# Fitting an antibody to an acidic, aromatic protein surface

The site on this bleomycin resistance protein from Bacteroidota poses a mixed chemical problem. Its strands and loops place aromatic and aliphatic side chains, which favor burial, beside carboxylates, which resist losing their water. An antibody Fv must accommodate both.

Target: MKCNKTIPILRIFDYDKAIEFYVNWLGFKIDWEYPLEKNSPVYIQVSLNGLELHLSEHHGDSAPGAHVYVDCVGLKEFHKEITAKNYKYNSPGLEETFHGTWAVTINDPFFNRITFNEERN

Starting Fv: VH: QVQLVQSGAEVKKPGASVKVSCKASGYTFTKYFINWVRQATGQGLEWMGWMDTEDGKTGYAQKFQGRVTMTRNTSISTAYMELSSLRSEDTAVYYCARMPLIYKPGVEDLDDVWGQGTTVTVSS VL: QSVLTQPPSVSAAPGQKVTISCSGSSSLLGRNVVYWYQQLPGTAPKLLIYSDSKRASGIPDRFSGSKSGTSATLGITGLQTGDEADYYCGTVDLGVTPTFVFGGGTKLTVL

Here is the predicted structure of the unmutated complex.
């Protein structure tokens, strides 16, 4: 068995709040949306610099409160960008972790967490 | 008026490639995905793939992986489908279509739009 | 061979009702919405039904769609000779990259 890609599926409860958080603040791009009827649960793919997520309003696709850990580079620049937008619900710090990495942890409106982590080397 | 106009009929030998064009008019080309569907004589519809016209990302049916390439030129609102290593079984009418399957954010027009079809004949 | 199964043909007299079935796996039809297309002889397909039961623009209400479990149904009432066509169900197959699949098609003959 060879695994090629992992795509986390995160539980969301509100499309507009998800777009405000992921797209308008964090800068994710919406790659596609499904299905095409309002009042139906939405399922979408969003992406940011190689990170791909599925966001689902379907109750059976994922549990709320997931934690996604993302190894990355360029975290200081990303942190500066999102801080400059003055998002009123969240102002995450750039932290030096006990393990000697840089980390930014962000909570979405649905209790999901994303930790971006960069090795200091 | 919203329409998709395809290139003309093609006759090819086995092993060759064919590239069918699909020109969009009457709407903003980059707001909608383009799909390709084919149909051999007396047979059913066979979905081949979709393309995001804005960034060129694609999703192909597994049957065509490795043989099909979908591209576009946004400056002339034209989509292309190229099928390589042609066999007689590839003889079919090829359609481009704007289908409401998956969609770009903010799209409200859910009407399907189909090209007129392009007959591709593969014979030795 | 299609993963969505339709009867190869159905027939009925003008003015009557016909139904066309479409069955598939729970991972396809149990999860995803169904589309129905009409293809009149010598023409491109035309969308009739999307999202299981919603009529496309300009489609008369004598065309209806429904889905229960792993089975979807297209209903046509008040049959007209102009309804003689091939009918296809289809659905999205979600995954890392979404794809689409058509059923094998059903030929409707109006006698």
């Amino acid at each position: 068995m060879k695994c090629n890609k992992t795509i986390p599926i995160l539980r969301i409860f509100d499309y507009d709040k998800a777009i405000e958080f992921y797209v308008n603040w964090l800068g994710f791009k919406i790659d596609w949306e499904y299905p095409l009827e309002k009042n139906s649960p939405v399922y979408i793919q969003v992406s940011l610099n190689g990170l791909e997520l599925h966001l689902s309003e379907h109750h059976g696709d994922s549990a709320p409160g997931a934690h996604v850990y993302v190894d990355c580079v360029g975290l200081k620049e990303f942190h500066k960008e999102i801080t400059a937008k003055n998002y009123k619900y969240n102002s995450p710090g750039l932290e030096e972790t006990f393990h000697g990495t840089w980390a930014v942890t962000i909570n979405d409106p649905f209790f999901n967490r994303i930790t971006f982590n960069e090795e200091r080397n | 008026q919203v329409q998709l106009v395809q290139s003309g009929a093609e006759v090819k030998k086995p092993g060759a490639s064919v590239k069918v064009s699909c020109k969009a008019s009457g709407y903003t080309f980059t707001k909608y995905f383009i799909n390709w569907v084919r149909q051999a004589t007396g047979q059913g519809l066979e979905w081949m793939g979709w393309m995001d016209t804005e960034d060129g990302k694609t999703g192909y049916a597994q049957k065509f992986q490795g043989r099909v390439t979908m591209t576009r030129n946004t400056s002339i609102s034209t989509a292309y489908m190229e099928l390589s290593s042609l066999r007689s079984e590839d003889t079919a009418v090829y359609y481009c279509a704007r289908m409401p399957l998956i969609y770009k954010p903010g799209v409200e027009d859910l009407d399907d739009v189909w090209g007129q079809g392009t007959t591709v004949t593969v014979s030795s | 061979q299609s993963v969505l199964t339709q009867p190869p043909s159905v027939s009925a007299a003008p003015g009557q009702k016909v139904t066309i079935s479409c069955s598939g796996s729970s991972s396809l039809l149990g999860r995803n919405v169904v589309y129905w297309y009409q293809q009149l002889p010598g023409t491109a397909p035309k969308l009739l039904i999307y999202s299981d039961s919603k009529r496309a623009s300009g489609i008369p209400d004598r065309f209806s769609g429904s889905k229960s479990g792993t089975s979807a149904t297209l209903g046509i009432t008040g049959l007209q000779t102009g309804d003689e066509a091939d009918y296809y169900c289809g659905t999205v197959d979600l995954g890392v990259t979404p794809t689409f699949v058509f059923g094998g098609g059903t030929k409707l003959t109006v006698l």

All structures and binding effects described here are computed, not measured. Binder residues carry the label VH or VL, and unlabelled residues belong to the target. Numbering is sequential along each chain. Each round mutates the template, the best design so far.

## Round 1: VH Asp55Asn/Pro100Leu

When VH Asp55Asn/Pro100Leu is applied, contact with the target should strengthen. VH Leu100 packs against Leu36, which the proline only grazes. Two salt bridges disappear, from VH Asp55 to Lys29 and from VH Lys57 to Asp31. The new nonpolar contact may outweigh them, although neither mutation is tested alone. Both enter the template.

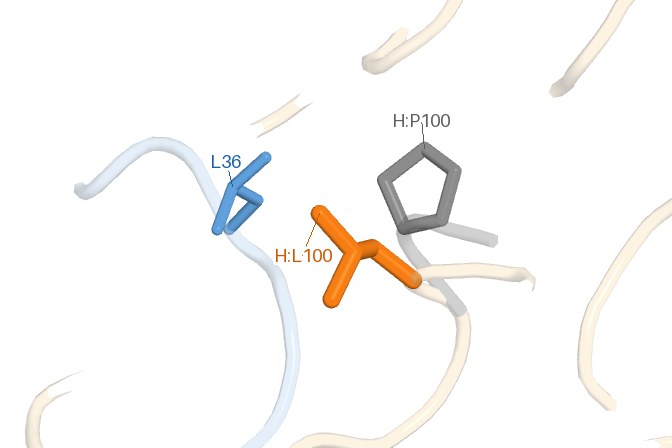
VH Pro100Leu beside Leu36, with the old side chain gray, the new one orange and the target blue. Here and below, any dashes link polar atoms that lie close in one sampled model; the text counts only contacts that most of the models share.

## Round 2: VH Leu110Thr/VL Val33Asn

In the VH Leu110Thr/VL Val33Asn variant, predicted recognition of the target is poorer. The threonine gives up the leucine's contact with Leu36, and the asparagine keeps Tyr34 but loses Pro35. VH Tyr103 also loses its Glu33 packing and its hydrogen bond to Pro35. Together these losses may exceed a new contact between VL Arg31 and Tyr43. The template stands.

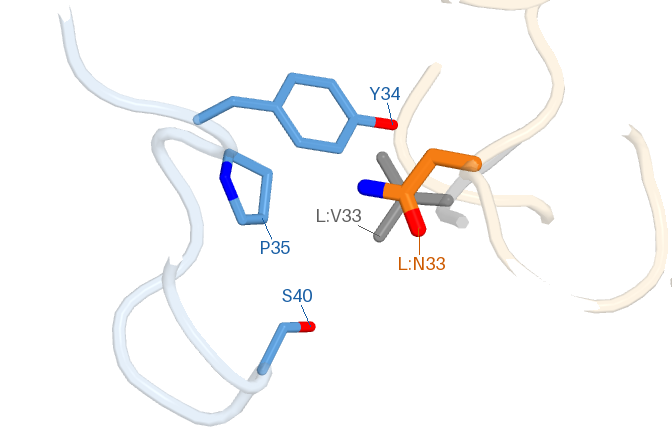
VL Val33Asn with target Tyr34, Pro35 and Ser40.

## Round 3: VL Arg31Thr/Asn32Met

Set against the template, VL Arg31Thr/Asn32Met shows inferior computed binding. VL Arg31 lies against His58 and forms a salt bridge with Asp61, whereas the short, neutral threonine merely brushes His58. VL Met32 gains packing with Tyr34, and VL Val96 loses Ile7. The missing charge pair is a plausible cause, and neither mutation is kept.

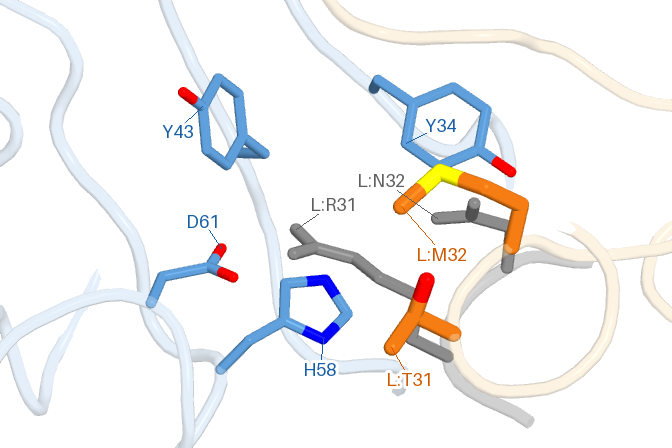
VL Arg31Thr/Asn32Met with target Tyr34, Tyr43, His58 and Asp61.

## Round 4: VL Arg31Leu/Val33Phe

So, VL Arg31Leu/Val33Phe versus the template: the variant is predicted to bind far more weakly, and is dropped. No reliable complex emerges. Leucine cannot pair with Asp61, and phenylalanine may crowd the valine's place beside Tyr34 and Pro35.

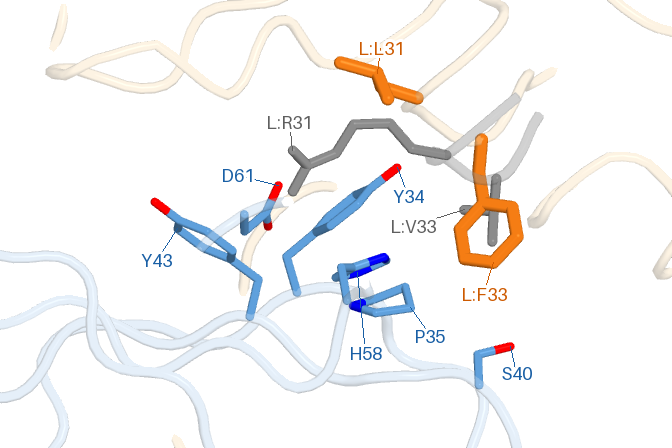
VL Arg31Leu/Val33Phe with target Tyr34, Pro35, His58 and Asp61.

## Round 5: VH Leu101Ile/Tyr103Ser

When VH Leu101Ile/Tyr103Ser is applied, binding is expected to weaken. Serine retains the backbone hydrogen bond with Glu33, but loses the tyrosine's packing against Glu33, Pro35 and Leu36 and its hydrogen bond to Pro35. VH residue 101 stays marginal, while other contacts lapse, including VH Ile102 with Tyr34. Either mutation could be unsettling the loop, and both are discarded.

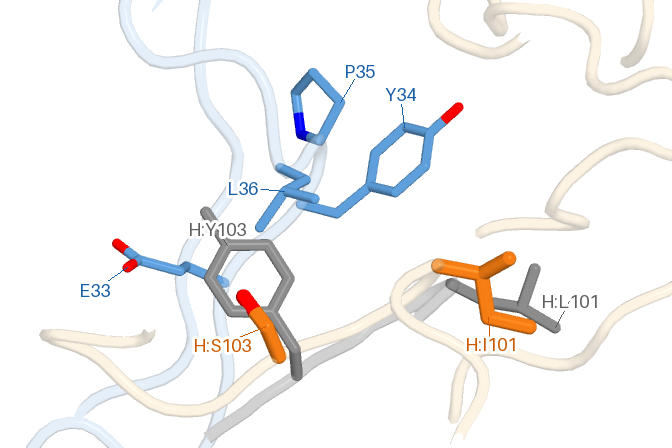
VH Leu101Ile/Tyr103Ser with target Glu33, Tyr34, Pro35 and Leu36.

## Round 6: VH Tyr103Ile/VL Val96Ile

In the VH Tyr103Ile/VL Val96Ile variant, modelled recognition is about the same. VH Ile103 keeps the backbone bond and the packing with Glu33 and Leu36, but lets go of Pro35. VL Ile96 meets Ile7 as valine does. The aromatic ring thus appears dispensable, though the template is unchanged.

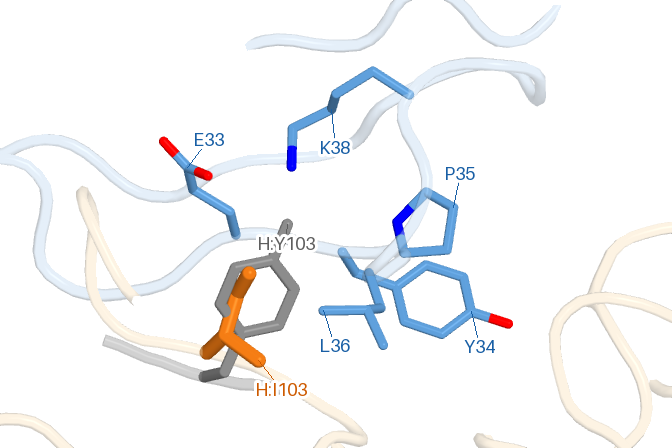
VH Tyr103Ile with target Glu33, Pro35 and Leu36.

## Round 7: VH Lys104Tyr/Pro105Val

Compared with the template, VH Lys104Tyr/Pro105Val proves far inferior in predicted binding, and cannot be placed with confidence. In the template, which is retained, VH Lys104 skims Asp31 and VH Pro105 rests on Ile30. Losing a positive charge near this acidic strand, or proline's restraint on the loop, could be responsible.

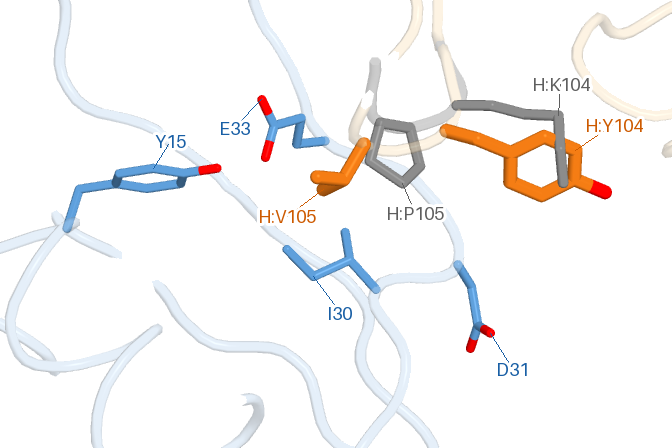
VH Lys104Tyr/Pro105Val with target Tyr15, Ile30, Asp31 and Glu33.

## Round 8: VL Arg31Glu/Gly95Gln

VL Arg31Glu/Gly95Gln versus the template: the variant is expected to bind more weakly. Glutamate puts a negative charge near Asp61, probably turning attraction into repulsion. Glutamine makes no lasting contact where glycine lightly touches Tyr43 and His54. Neither is carried forward.

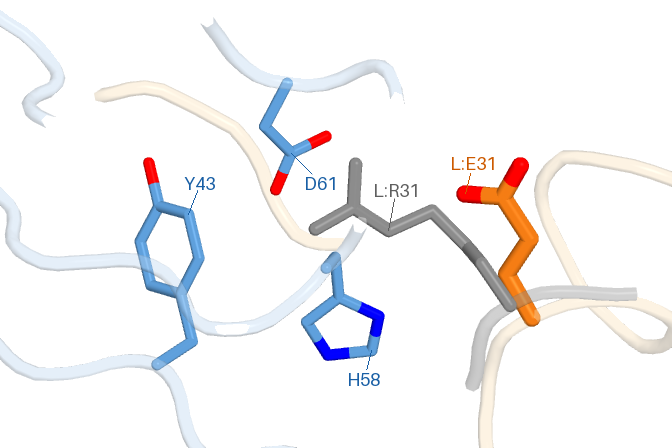
VL Arg31Glu with target Tyr43, His58 and Asp61.

## Round 9: VH Tyr103Ala/VL Leu94Asp

When VH Tyr103Ala/VL Leu94Asp is applied, binding is predicted to strengthen greatly. Alanine keeps only the backbone bond to Glu33. Aspartate exchanges the leucine's packing against Tyr34 and Tyr43 for a hydrogen bond to Tyr34.

The surrounding contacts shift too. VH Trp50 now meets Trp32, VH Lys104 meets Asp31 and VH Pro105 meets Glu33, while VH Leu110 releases Leu36 and VL Val33 loses its hydrogen bond and packing with Tyr34. A smaller side chain and a new polar anchor may let the Fv settle differently, but their contributions cannot be separated. Both enter the template.

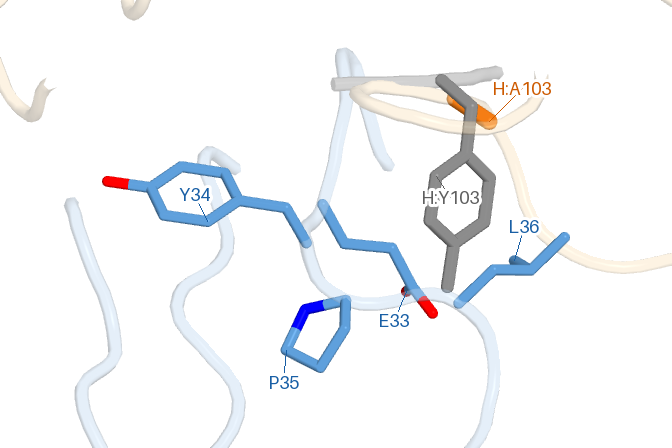
VH Tyr103Ala with target Glu33, Tyr34, Pro35 and Leu36.

## Round 10: VH Pro105Trp/VL Asp94Trp

In the VH Pro105Trp/VL Asp94Trp variant, predicted recognition is far poorer, with no dependable binding geometry. One bulky indole replaces the proline lying against Ile30 and Glu33, and another replaces the aspartate bonded to Tyr34. Crowding at either site is plausible. The template stands.

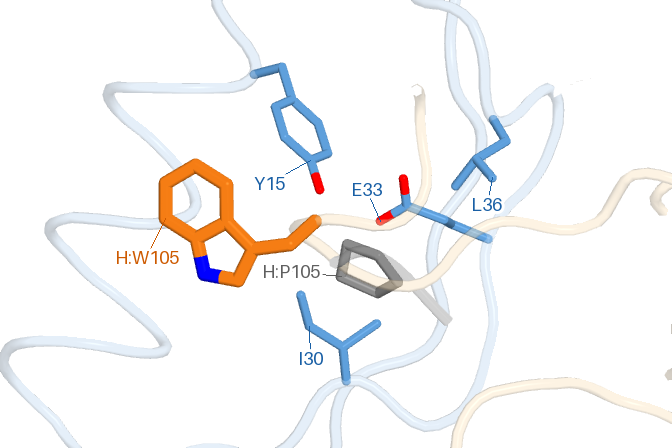
VH Pro105Trp laid onto the template's pose, with target Tyr15, Ile30, Glu33 and Leu36.

## Round 11: VH Leu100Val/VL Pro98Tyr

Set against the template, VH Leu100Val/VL Pro98Tyr has far inferior computed binding and is rejected. Its placement is uncertain. Valine may fall short of Leu36, and tyrosine may not fit where the compact VL Pro98 meets Trp32 and Tyr34.

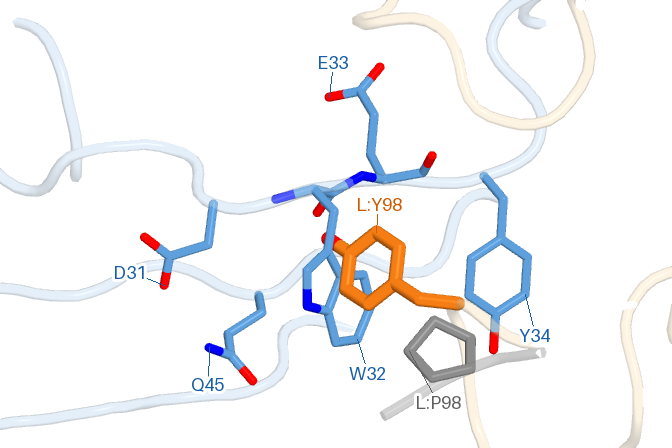
VL Pro98Tyr laid onto the template's pose, with target Trp32, Tyr34 and Gln45.

## Round 12: VL Asp94Val/Pro98Trp

So, VL Asp94Val/Pro98Trp versus the template: predicted binding is much weaker. Valine packs against Trp32, Tyr34 and Tyr43 but forfeits the aspartate's hydrogen bond, and tryptophan keeps Trp32 but loses Tyr34. VL Val33 regains Tyr34, whereas VH Trp50, VH Leu100 and VH Lys104 lose their packing. The added VL contact seems to come at the expense of VH, and the pair is dropped.

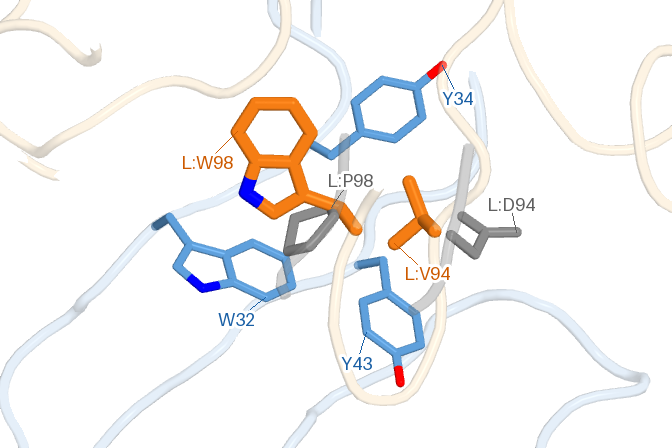
VL Asp94Val/Pro98Trp with target Trp32, Tyr34 and Tyr43.

## Round 13: VL Asn32Ile/Asp94Met

When VL Asn32Ile/Asp94Met is applied, binding is expected to weaken sharply, and no trustworthy complex results. Methionine cannot reproduce the aspartate's hydrogen bond to Tyr34, which may matter. VL Asn32 only grazes Tyr34 and His58, but its replacement could alter the loop. The template is retained.

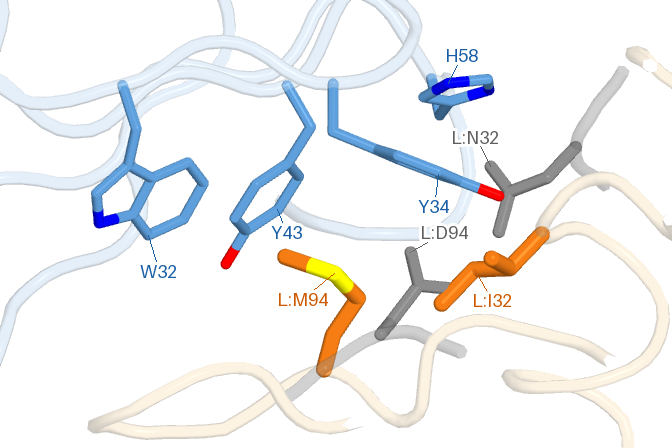
VL Asn32Ile/Asp94Met with target Trp32, Tyr34, Tyr43 and His58.

## Round 14: VH Lys57Val/VL Arg31Phe

In the VH Lys57Val/VL Arg31Phe variant, modelled recognition is far poorer, and the bound arrangement is unresolved. Two positive charges vanish, one at the fringe of Asp31 and one paired with Asp61. Reduced attraction to the acidic surface is a reasonable inference. Neither mutation is kept.

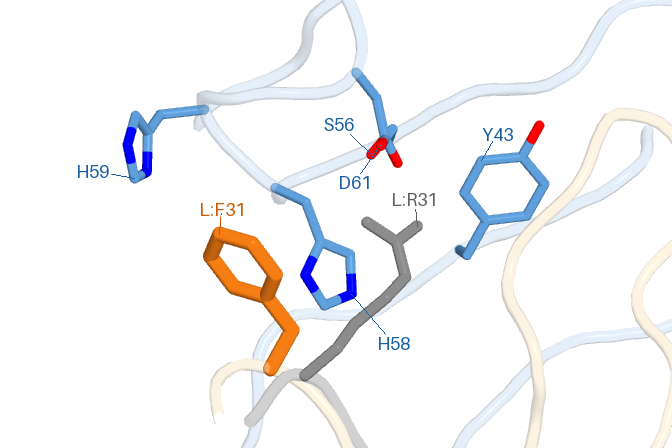
VL Arg31Phe with target Tyr43, His58 and Asp61.

## Round 15: VH Phe33Tyr/VL Pro98Leu

Beside the template, VH Phe33Tyr/VL Pro98Leu is far inferior in predicted binding, with no convincing fit. Both original residues press against Trp32, and the proline also meets Tyr34. There may be little room here for an added hydroxyl or a branched chain. The template stands.

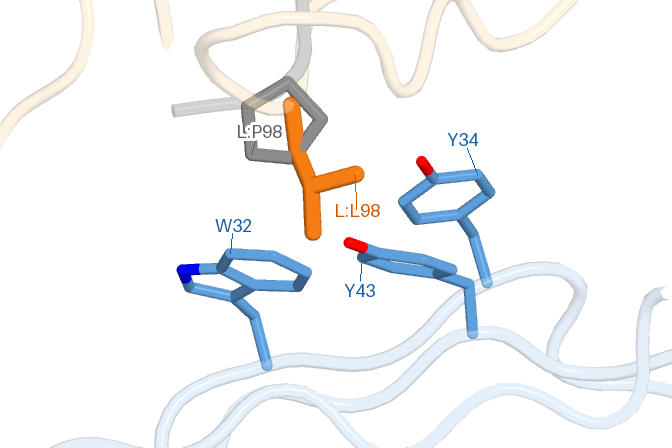
VL Pro98Leu laid onto the template's pose, with target Trp32, Tyr34 and Tyr43.

## Round 16: VH Ala103Leu/VL Val96Pro

VH Ala103Leu/VL Val96Pro versus the template: the variant is predicted to bind more weakly, and is set aside. VH Leu103 keeps the backbone bond and, along with VH Leu110, gains Leu36. However, VH Lys104 loses Asp31 and VH Pro105 loses Glu33, partly reversing the shift of round 9. That trade may be unfavorable, although VL Pro96, as peripheral as the valine, could also strain its loop.

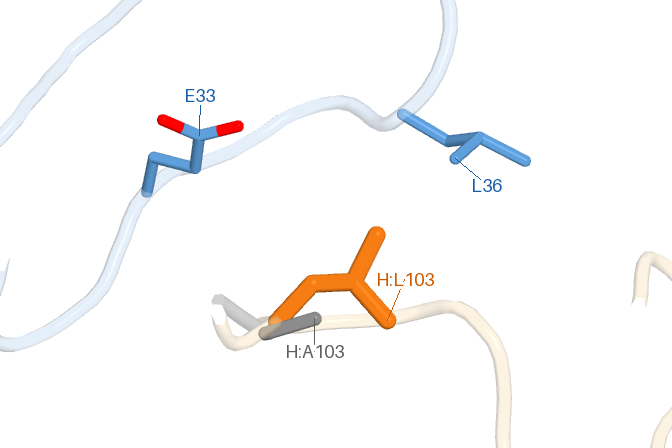
VH Ala103Leu with target Glu33 and Leu36.

## VH Asp55Asn/Pro100Leu/Tyr103Ala with VL Leu94Asp

The best design combines the mutations of rounds 1 and 9. It has a confidently modelled interface and is predicted to bind far better than the starting Fv.

Final Fv: VH: QVQLVQSGAEVKKPGASVKVSCKASGYTFTKYFINWVRQATGQGLEWMGWMDTENGKTGYAQKFQGRVTMTRNTSISTAYMELSSLRSEDTAVYYCARMLLIAKPGVEDLDDVWGQGTTVTVSS VL: QSVLTQPPSVSAAPGQKVTISCSGSSSLLGRNVVYWYQQLPGTAPKLLIYSDSKRASGIPDRFSGSKSGTSATLGITGLQTGDEADYYCGTVDDGVTPTFVFGGGTKLTVL

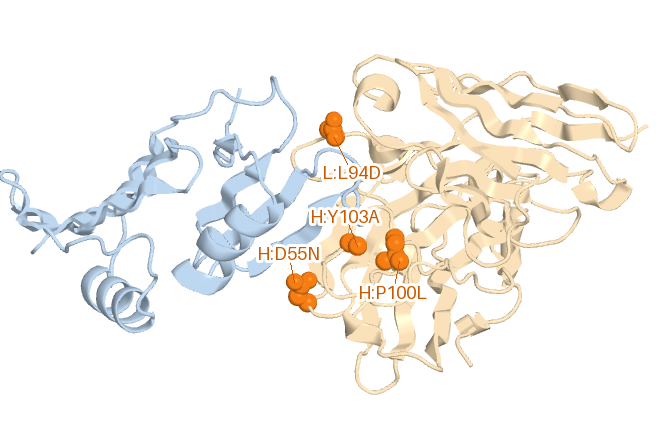
The final complex, with the target pale blue, the binder pale orange and the side chains that differ from the start as orange spheres.

## What the target asks of a binder

The predictions favor a close nonpolar fit around Trp32 and Tyr34. VH Phe33 and VH Trp50 cover the first ring, VL Val92 covers the second, and VH Ile102 and VL Pro98 touch both. Nearby, VH Leu100 supplies an aliphatic partner for Leu36, VL Val33 for Pro35 and VH Pro105 for Ile30. At VH position 103 the constant feature is the backbone bond to Glu33, for which alanine suffices.

Around this core, they favor matched polar groups: VL Asp94 hydrogen-bonded to Tyr34, VL Arg31 paired with Asp61, VL Lys54 paired with Glu37, and VH Lys104 lying against Asp31. Not every salt bridge is needed, since those from VH positions 55 and 57 are lost in an improved design.

Because every mutation comes with a partner, single-position rules remain inferences. Still, the predictions consistently disfavor variants that remove the positive charge of VL Arg31, replace VH Pro105 or VL Pro98, or exchange VL Asp94 for a hydrophobic residue. They give little reason to add bulk where it costs contacts elsewhere.